Q: What chemical problem does this binding site pose for a nanobody? The target is an N-acetyltransferase from Asticcacaulis, perhaps only one domain of it, and the binder is a VHH. Residue numbers simply count along each chain.
Target sequence: MATAVIDNTAESRFELSVEGETAYADYHVIGDTLYIDYVYAPDALRGTGAAGKLMQGLVDTVSDRPQKIVPICGYAAAWLKRHRL
Starting nanobody: QVQLQESGGGLVQPGGSLRLSCAASGSTSSIRNIGWYRQVPGKERELVATIMKDGDPFFADSARGRFTISRGNAKNTVYLQMNNLKPEDTAVYYCWSLSRTGGIRETWGQGTQVTVSS

A model of the two together, with the target as the first chain:
């Protein structure tokens, strides 16, 4: 159904694709801080939990790095708070 | 392309206030997020505050409660009101914007100096 969350470093975004539809989380990096700038899910994926799966994959990926996460985006901030991250 | 120009920096005593302005020009309709970072020499830039296109603001812990951020409607100008300034707030303040026109695009201003000193 869905592929794994992928860090598309060329476009500075994490991606989750589901049957040709892609949700993404834009970021930028300054030093060892990764700032989450925007989280987007296309209409076809809204209500499916895709944005949440994307956030979990982002967190899992970054947890193996010497990086901190700062959620500028309101969705990302709320998600991280709910998951005590 | 987007261009950003900061103004309003200066020297202020501890406890004082300053208002920074950032004028955006060019392809401003593509701006999704705009805000302020600051940099002390020898350190990396750090977030101060941002405001999204729909008006949702975000503040770093160091700024929360003391700073406010607002957007002028027709002028594509963003303001950072800094109150109760402390020597630790001394830095070059950079306006920053995030645009999306196919891919993510960051734009930085040239910076404005804020010095808080007794």

A: The site mixes greasy and charged surface at close quarters. Target residues I30, Y35, Y38, V70, P71 and I72 offer nonpolar or aromatic surface, while E11, D26, D32 and D37 are acidic, H28 sits among them, and the basic R13 is nearby. A binder must bury nonpolar side chains without stranding a charge, and place its own charges where they find partners. In the starting design, framework residues Y37, L47 and W108 and CDR2 residue F58 cover much of the greasy part, while CDR3 reaches H28 and the acids. All structures and outcomes discussed here are computed, not measured, so none of them shows that a design really binds.

Q: The first candidate carries M52K, in CDR2. How does it fare against the starting design?

A: M52K is disfavored by the calculation, so M52 stays. In the starting design M52 lies against the target's Y38. For K52 the prediction settles on no reliable placement, so its new contacts can't be read. A likely reason is that lysine swaps a nonpolar side chain for a charged one beside an aromatic ring.

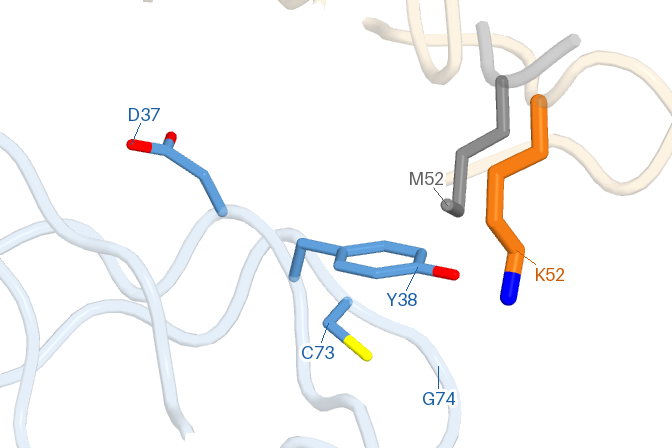
Close-up of M52K near target residues D37, Y38, C73 and G74, with the old side chain in gray, the new one in orange and the target in blue. Only one of the repeated predictions is pictured each time, with dashes for its possible hydrogen bonds; the text follows the consensus of the predictions, so the two can differ.

Q: What about G102S, in CDR3, also made on the starting design?

A: It is predicted to be neutral, and it is not carried forward. G102 has no lasting contact with the target, and S102 only grazes the target's E11. A small polar side chain at the rim of the interface probably has little to gain or lose.

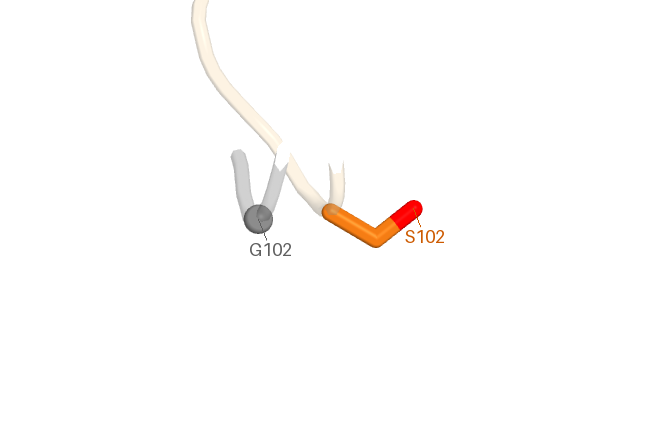
Close-up of G102S, with no target residue near enough to be drawn.

Q: The next candidate pairs two mutations, R32M in CDR1 and D56N in CDR2. What happens?

A: R32M+D56N comes out behind in the prediction, and the starting design remains the reference. There, R32 rests on the target's Y38 and D56 just reaches G74. Neither new side chain is placed reliably, so the contacts don't explain the loss, and the pair can't be split into a harmful and a harmless half.

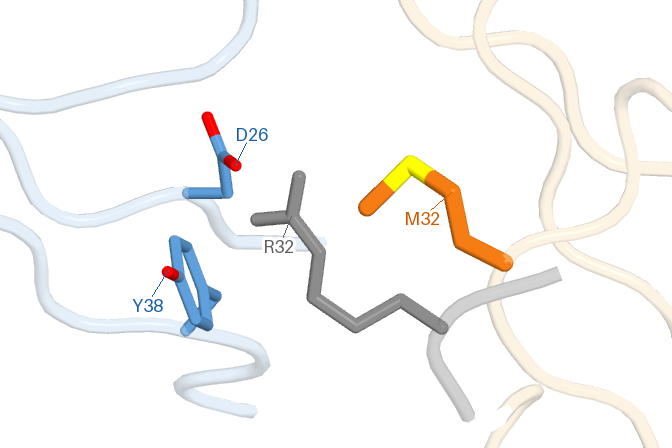
Close-up of R32M, with target residues D26 and Y38.

Q: Now R32L+L98S, which changes CDR1 and CDR3 together. Does the prediction move?

A: Hardly: the pair performs on a par with the starting design in silico, and it is not kept. L32 still covers the target's Y38, as R32 did. S98 gives up most of the contact that L98 had with D37, while the unchanged N33 gains a hydrogen bond to the backbone of D37. That gain may offset the loss, but the two mutations were not separated.

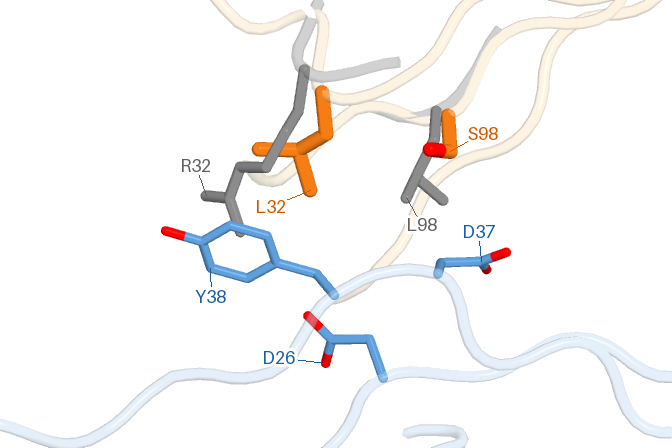
Close-up of R32L+L98S, with target residues D26, D37 and Y38.

Q: R100 sits in CDR3. What does R100N do to the starting design?

A: Predicted affinity stays about level, and R100 is retained. R100 pairs with the target's D26 and touches Y24, but it also sits close to R13, a like charge. N100 loses the salt bridge and keeps only a light touch on Y24, while N33 gains a hydrogen bond to the backbone of D37. Relief from R13 may help balance the lost attraction to D26.

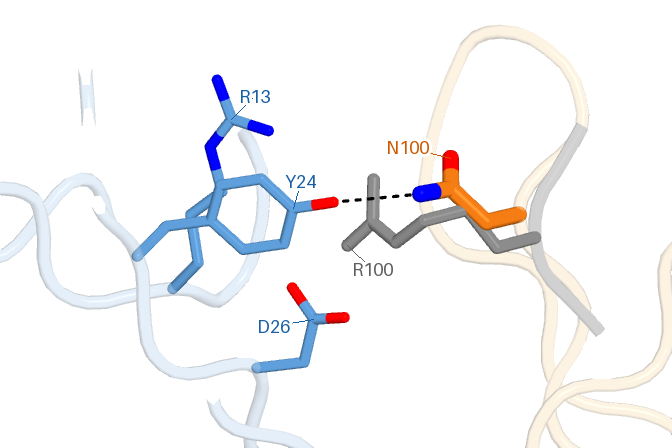
Close-up of R100N, with target residues R13, Y24 and D26.

Q: And R100L+E106D, two CDR3 mutations in one candidate?

A: This one underperforms the starting design in silico, so neither mutation is carried forward. The original E106 hydrogen-bonds to the target's H28 but lies near D37, another acid, and R100 has the mixed surroundings just described. Neither L100 nor D106 is placed with confidence. One can note that leucine cannot pair with D26 and that aspartate keeps the negative charge near D37, but the share of each is unknown.

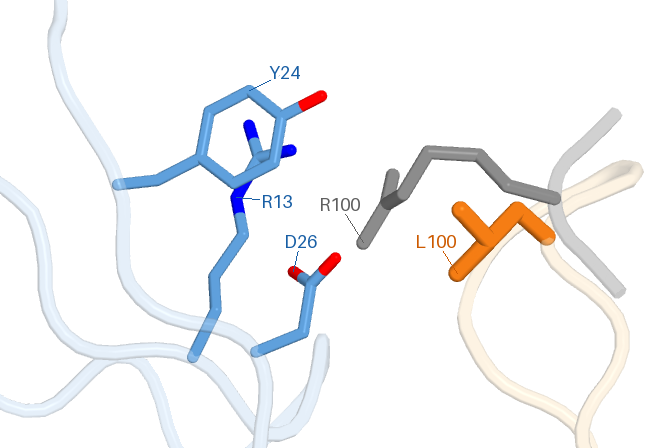
Close-up of R100L from the R100L+E106D candidate, with target residues R13, Y24 and D26.

Q: The next candidate joins T50V in CDR2 to E106Q in CDR3. How does it compare?

A: T50V+E106Q is favored by the calculation, and both mutations become part of the best design so far. V50 covers the target's I72 just as T50 did. Q106 still lies on H28 but loses the hydrogen bond that E106 made there, along with the like charge near D37. M52 shifts from Y38 to I72, and W96 leaves D37. Removing the repulsion at D37 is a plausible reason for the gain, though the pair doesn't show which mutation matters.

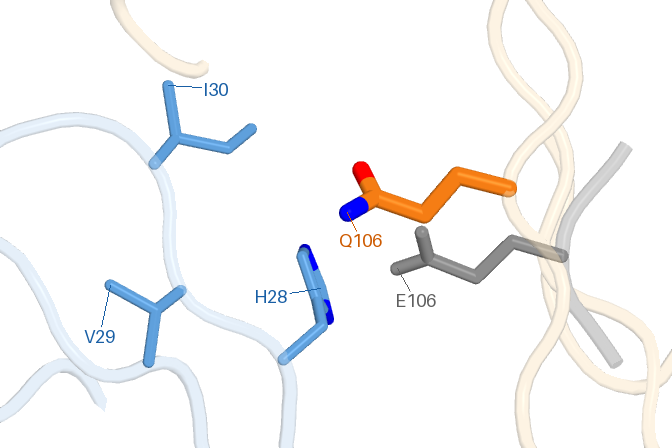
Close-up of E106Q from the T50V+E106Q candidate, with target residues H28, V29 and I30.

Q: On that new background comes N33I, in CDR1. What is the outcome?

A: Predicted affinity rises by a large margin, and I33 is carried forward. N33 only brushed the target's D37 and I72, whereas I33 sits firmly against D37. Around it, E44 gains a hydrogen bond to the backbone of D32, despite its like charge there, and R100 gains one to the backbone of S12 while moving clear of R13. L98 loses its contact with D37. The bulkier, nonpolar isoleucine probably fills the interface better than asparagine.

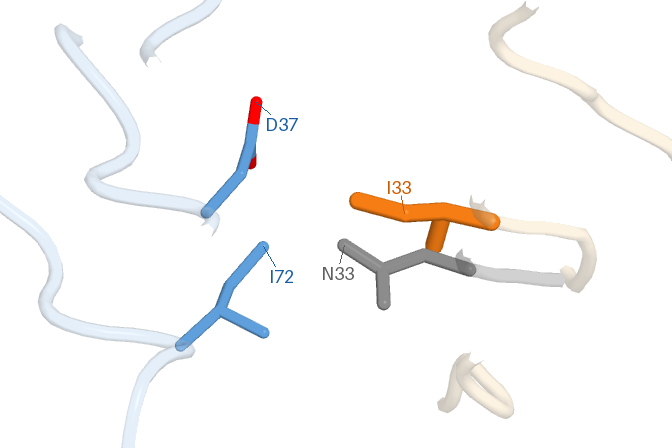
Close-up of N33I, with target residues D37 and I72.

Q: Position 33 changes again in I33K+G102S. What does the prediction say?

A: The pair is predicted to be strongly deleterious, so I33 and G102 stay. I33 had its contact with the target's D37, and G102 a faint one with E11. Neither K33 nor S102 gets a dependable placement. Lysine might seem suited to an acidic neighbor, but burying its charge where isoleucine sat may cost more than the attraction returns. G102S was neutral on the starting design, which points toward I33K without proving it.

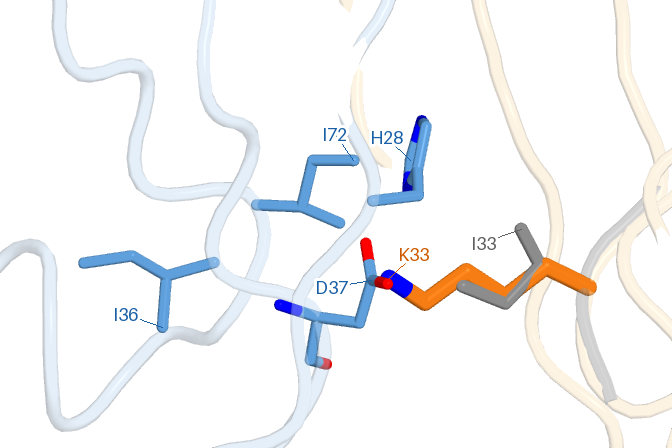
Close-up of I33K from the I33K+G102S candidate, laid onto the earlier design's pose, with target residues H28, I36, D37 and I72.

Q: What if R100 keeps its positive charge but changes shape, as in R100K?

A: R100K comes out far behind the best design so far, and R100 is kept. By now R100 forms a salt bridge with the target's D26 and hydrogen bonds to the backbone of E11, S12 and Y27. K100 has none of these and lies near the like-charged R13, while I104 loses its contact with H28. Lysine has fewer hydrogen-bonding groups than arginine, which fits the loss.

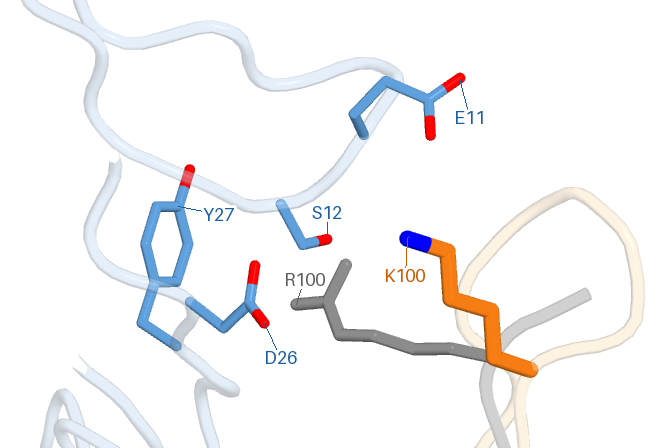
Close-up of R100K, with target residues E11, S12, D26 and Y27.

Q: The same mutation returns with a second CDR3 mutation, as W96L+R100K. How does the pair do?

A: It is disfavored, though less severely than R100K alone, and the best design so far is unchanged. W96 lies on the target's H28 and I30, while L96 only skims I30. K100 here keeps the salt bridge with D26 and a hydrogen bond to the backbone of E11, but not those to S12 and Y27. I104 and Q106 both lose H28. The better-placed lysine may explain the milder loss, but the effect of W96L alone remains unknown.

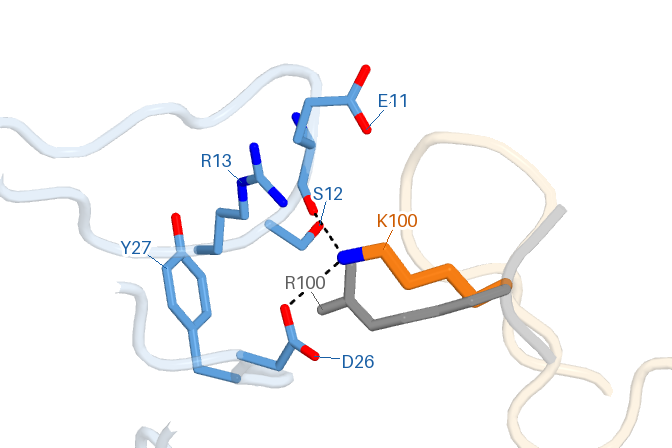
Close-up of R100K from the W96L+R100K candidate, with target residues E11, S12, R13, D26 and Y27.

Q: I104Y puts an aromatic side chain in CDR3. Does the calculation favor it?

A: No, predicted affinity falls sharply, and I104 remains. I104 touches the target's S12 and H28. Y104 keeps S12 and adds D26 and Y27, and R100 even gains a salt bridge with E11. Yet H28 loses both residue 104 and L98, and R100 loses its hydrogen bond to the backbone of S12. The larger tyrosine may disturb its neighbors, but the contacts alone don't account for so large a drop.

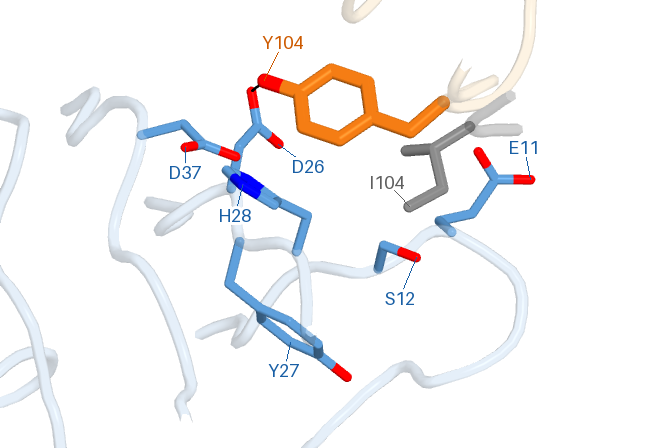
Close-up of I104Y, with target residues E11, S12, D26, Y27, H28 and D37.

Q: Next is L98E, also in CDR3. Where does that land?

A: Far behind the best design so far in the prediction, so L98 stays. L98 now rests on the target's H28. E98 leaves it and comes close to D37, acid against acid. I33 loses D37, and I104 and Q106 lose H28, while M52 gains D37 and I104 gains E11. Charge repulsion is the simplest likely reason.

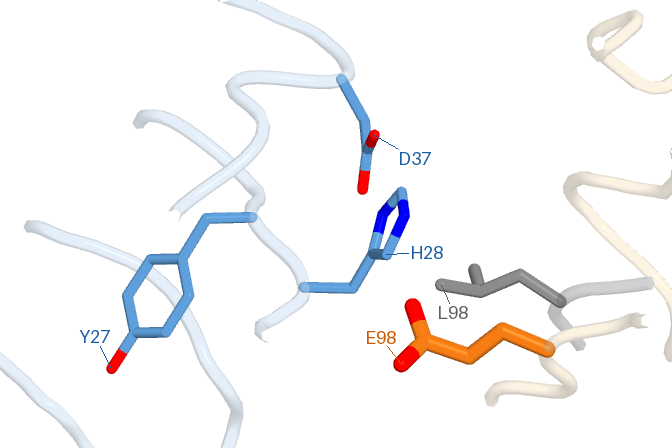
Close-up of L98E, with target residues Y27, H28 and D37.

Q: R32L, in CDR1, is now tried without a partner mutation. What follows?

A: It heavily underperforms in silico, and R32 is retained. In the current design R32 forms a salt bridge with the target's D26, and L32 has no lasting contact at all. R100 also loses its contact with D26 and its hydrogen bonds to the backbone of E11 and S12, while L98 gains D37. Leucine has no charge to offer D26. R32L+L98S was neutral on the starting design, where R32 lay on Y38 instead, so the cost seems to depend on the background.

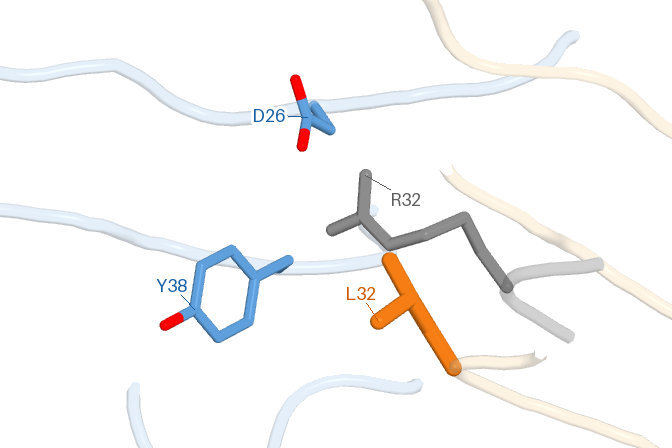
Close-up of R32L, with target residues D26 and Y38.

Q: And L98T, a smaller and more polar side chain in CDR3?

A: L98T is predicted to be deleterious, though less so than L98E, and it is not kept. T98 holds only a slight contact with the target's H28. I104 loses H28 too, and R100 loses D26 and its hydrogen bond to the backbone of S12 and ends up near R13. Threonine probably offers too little nonpolar surface to replace leucine.

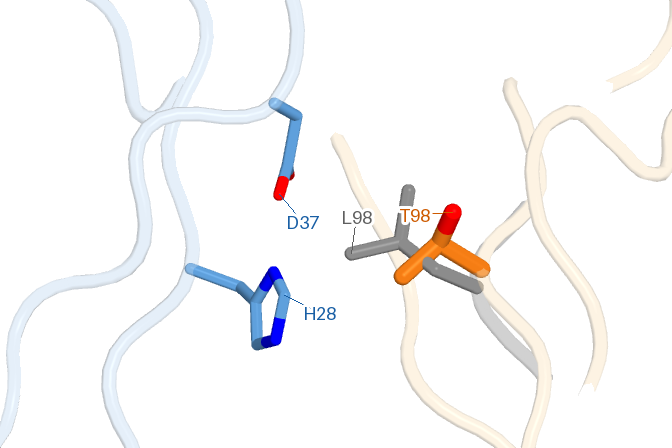
Close-up of L98T, with target residues H28 and D37.

Q: M52F returns to CDR2. How does this candidate compare with the best design so far?

A: It outperforms that design in silico, and F52 is carried forward. Both M52 and F52 lie against the target's I72. L47 and V50 lose their contacts with I72, and F58 loses V70, so the gain doesn't come from more contacts around it. A larger, aromatic side chain on a nonpolar neighbor is a plausible reason.

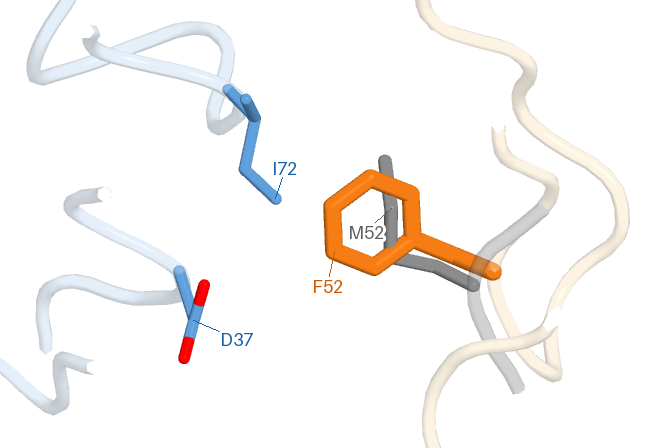
Close-up of M52F, with target residues D37 and I72.

Q: Which design is the overall best, then?

A: The one that combines N33I, T50V, M52F and E106Q. It is predicted to bind far better than the starting nanobody, with a confidently modelled interface.
Final nanobody: QVQLQESGGGLVQPGGSLRLSCAASGSTSSIRIIGWYRQVPGKERELVAVIFKDGDPFFADSARGRFTISRGNAKNTVYLQMNNLKPEDTAVYYCWSLSRTGGIRQTWGQGTQVTVSS

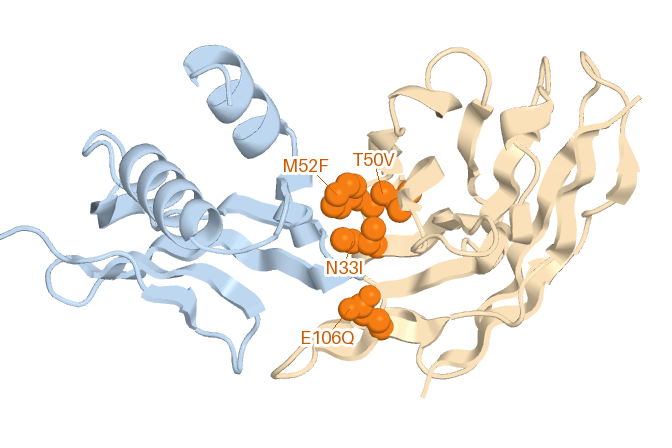
The whole final complex, with the target in pale blue, the binder in pale orange and the side chains that differ from the start as orange spheres.

Q: What does this target want from a binder?

A: The predictions favor nonpolar side chains over its greasy patches and positive charge only where an acid can answer it. At position 52, phenylalanine beats methionine against the target's I72, and lysine is disfavored. At 33, isoleucine beside D37 brings a large predicted gain; lysine looks poor there, though it was tried only with G102S. At 98, leucine on H28 is preferred to threonine and, above all, to glutamate, which meets D37.

Arginine suits positions 32 and 100 in the improved design, where both pair with D26 and R100 also bonds to the backbone of E11, S12 and Y27. Lysine is a poor stand-in at 100. These preferences depend on background, since R100N and R32L+L98S were neutral at the start. At 104, isoleucine is favored over the bulkier tyrosine.

At 106, glutamine is a reasonable choice: in the final model it lies on H28 and hydrogen-bonds to the backbone of V29, without adding a negative charge near D37. Its benefit was never separated from that of T50V. W96, on H28 and I30, is worth keeping, though W96L was tested only with R100K. Among the untested framework residues, Y37 hydrogen-bonds to H28 and covers I30 and Y35, with L47 on Y35 and W108 on I30, so they are sensible to preserve.

The things to avoid are acids near D37, lysine in place of a buried nonpolar side chain, and mutations that pull R32 or R100 away from D26 once those contacts have formed.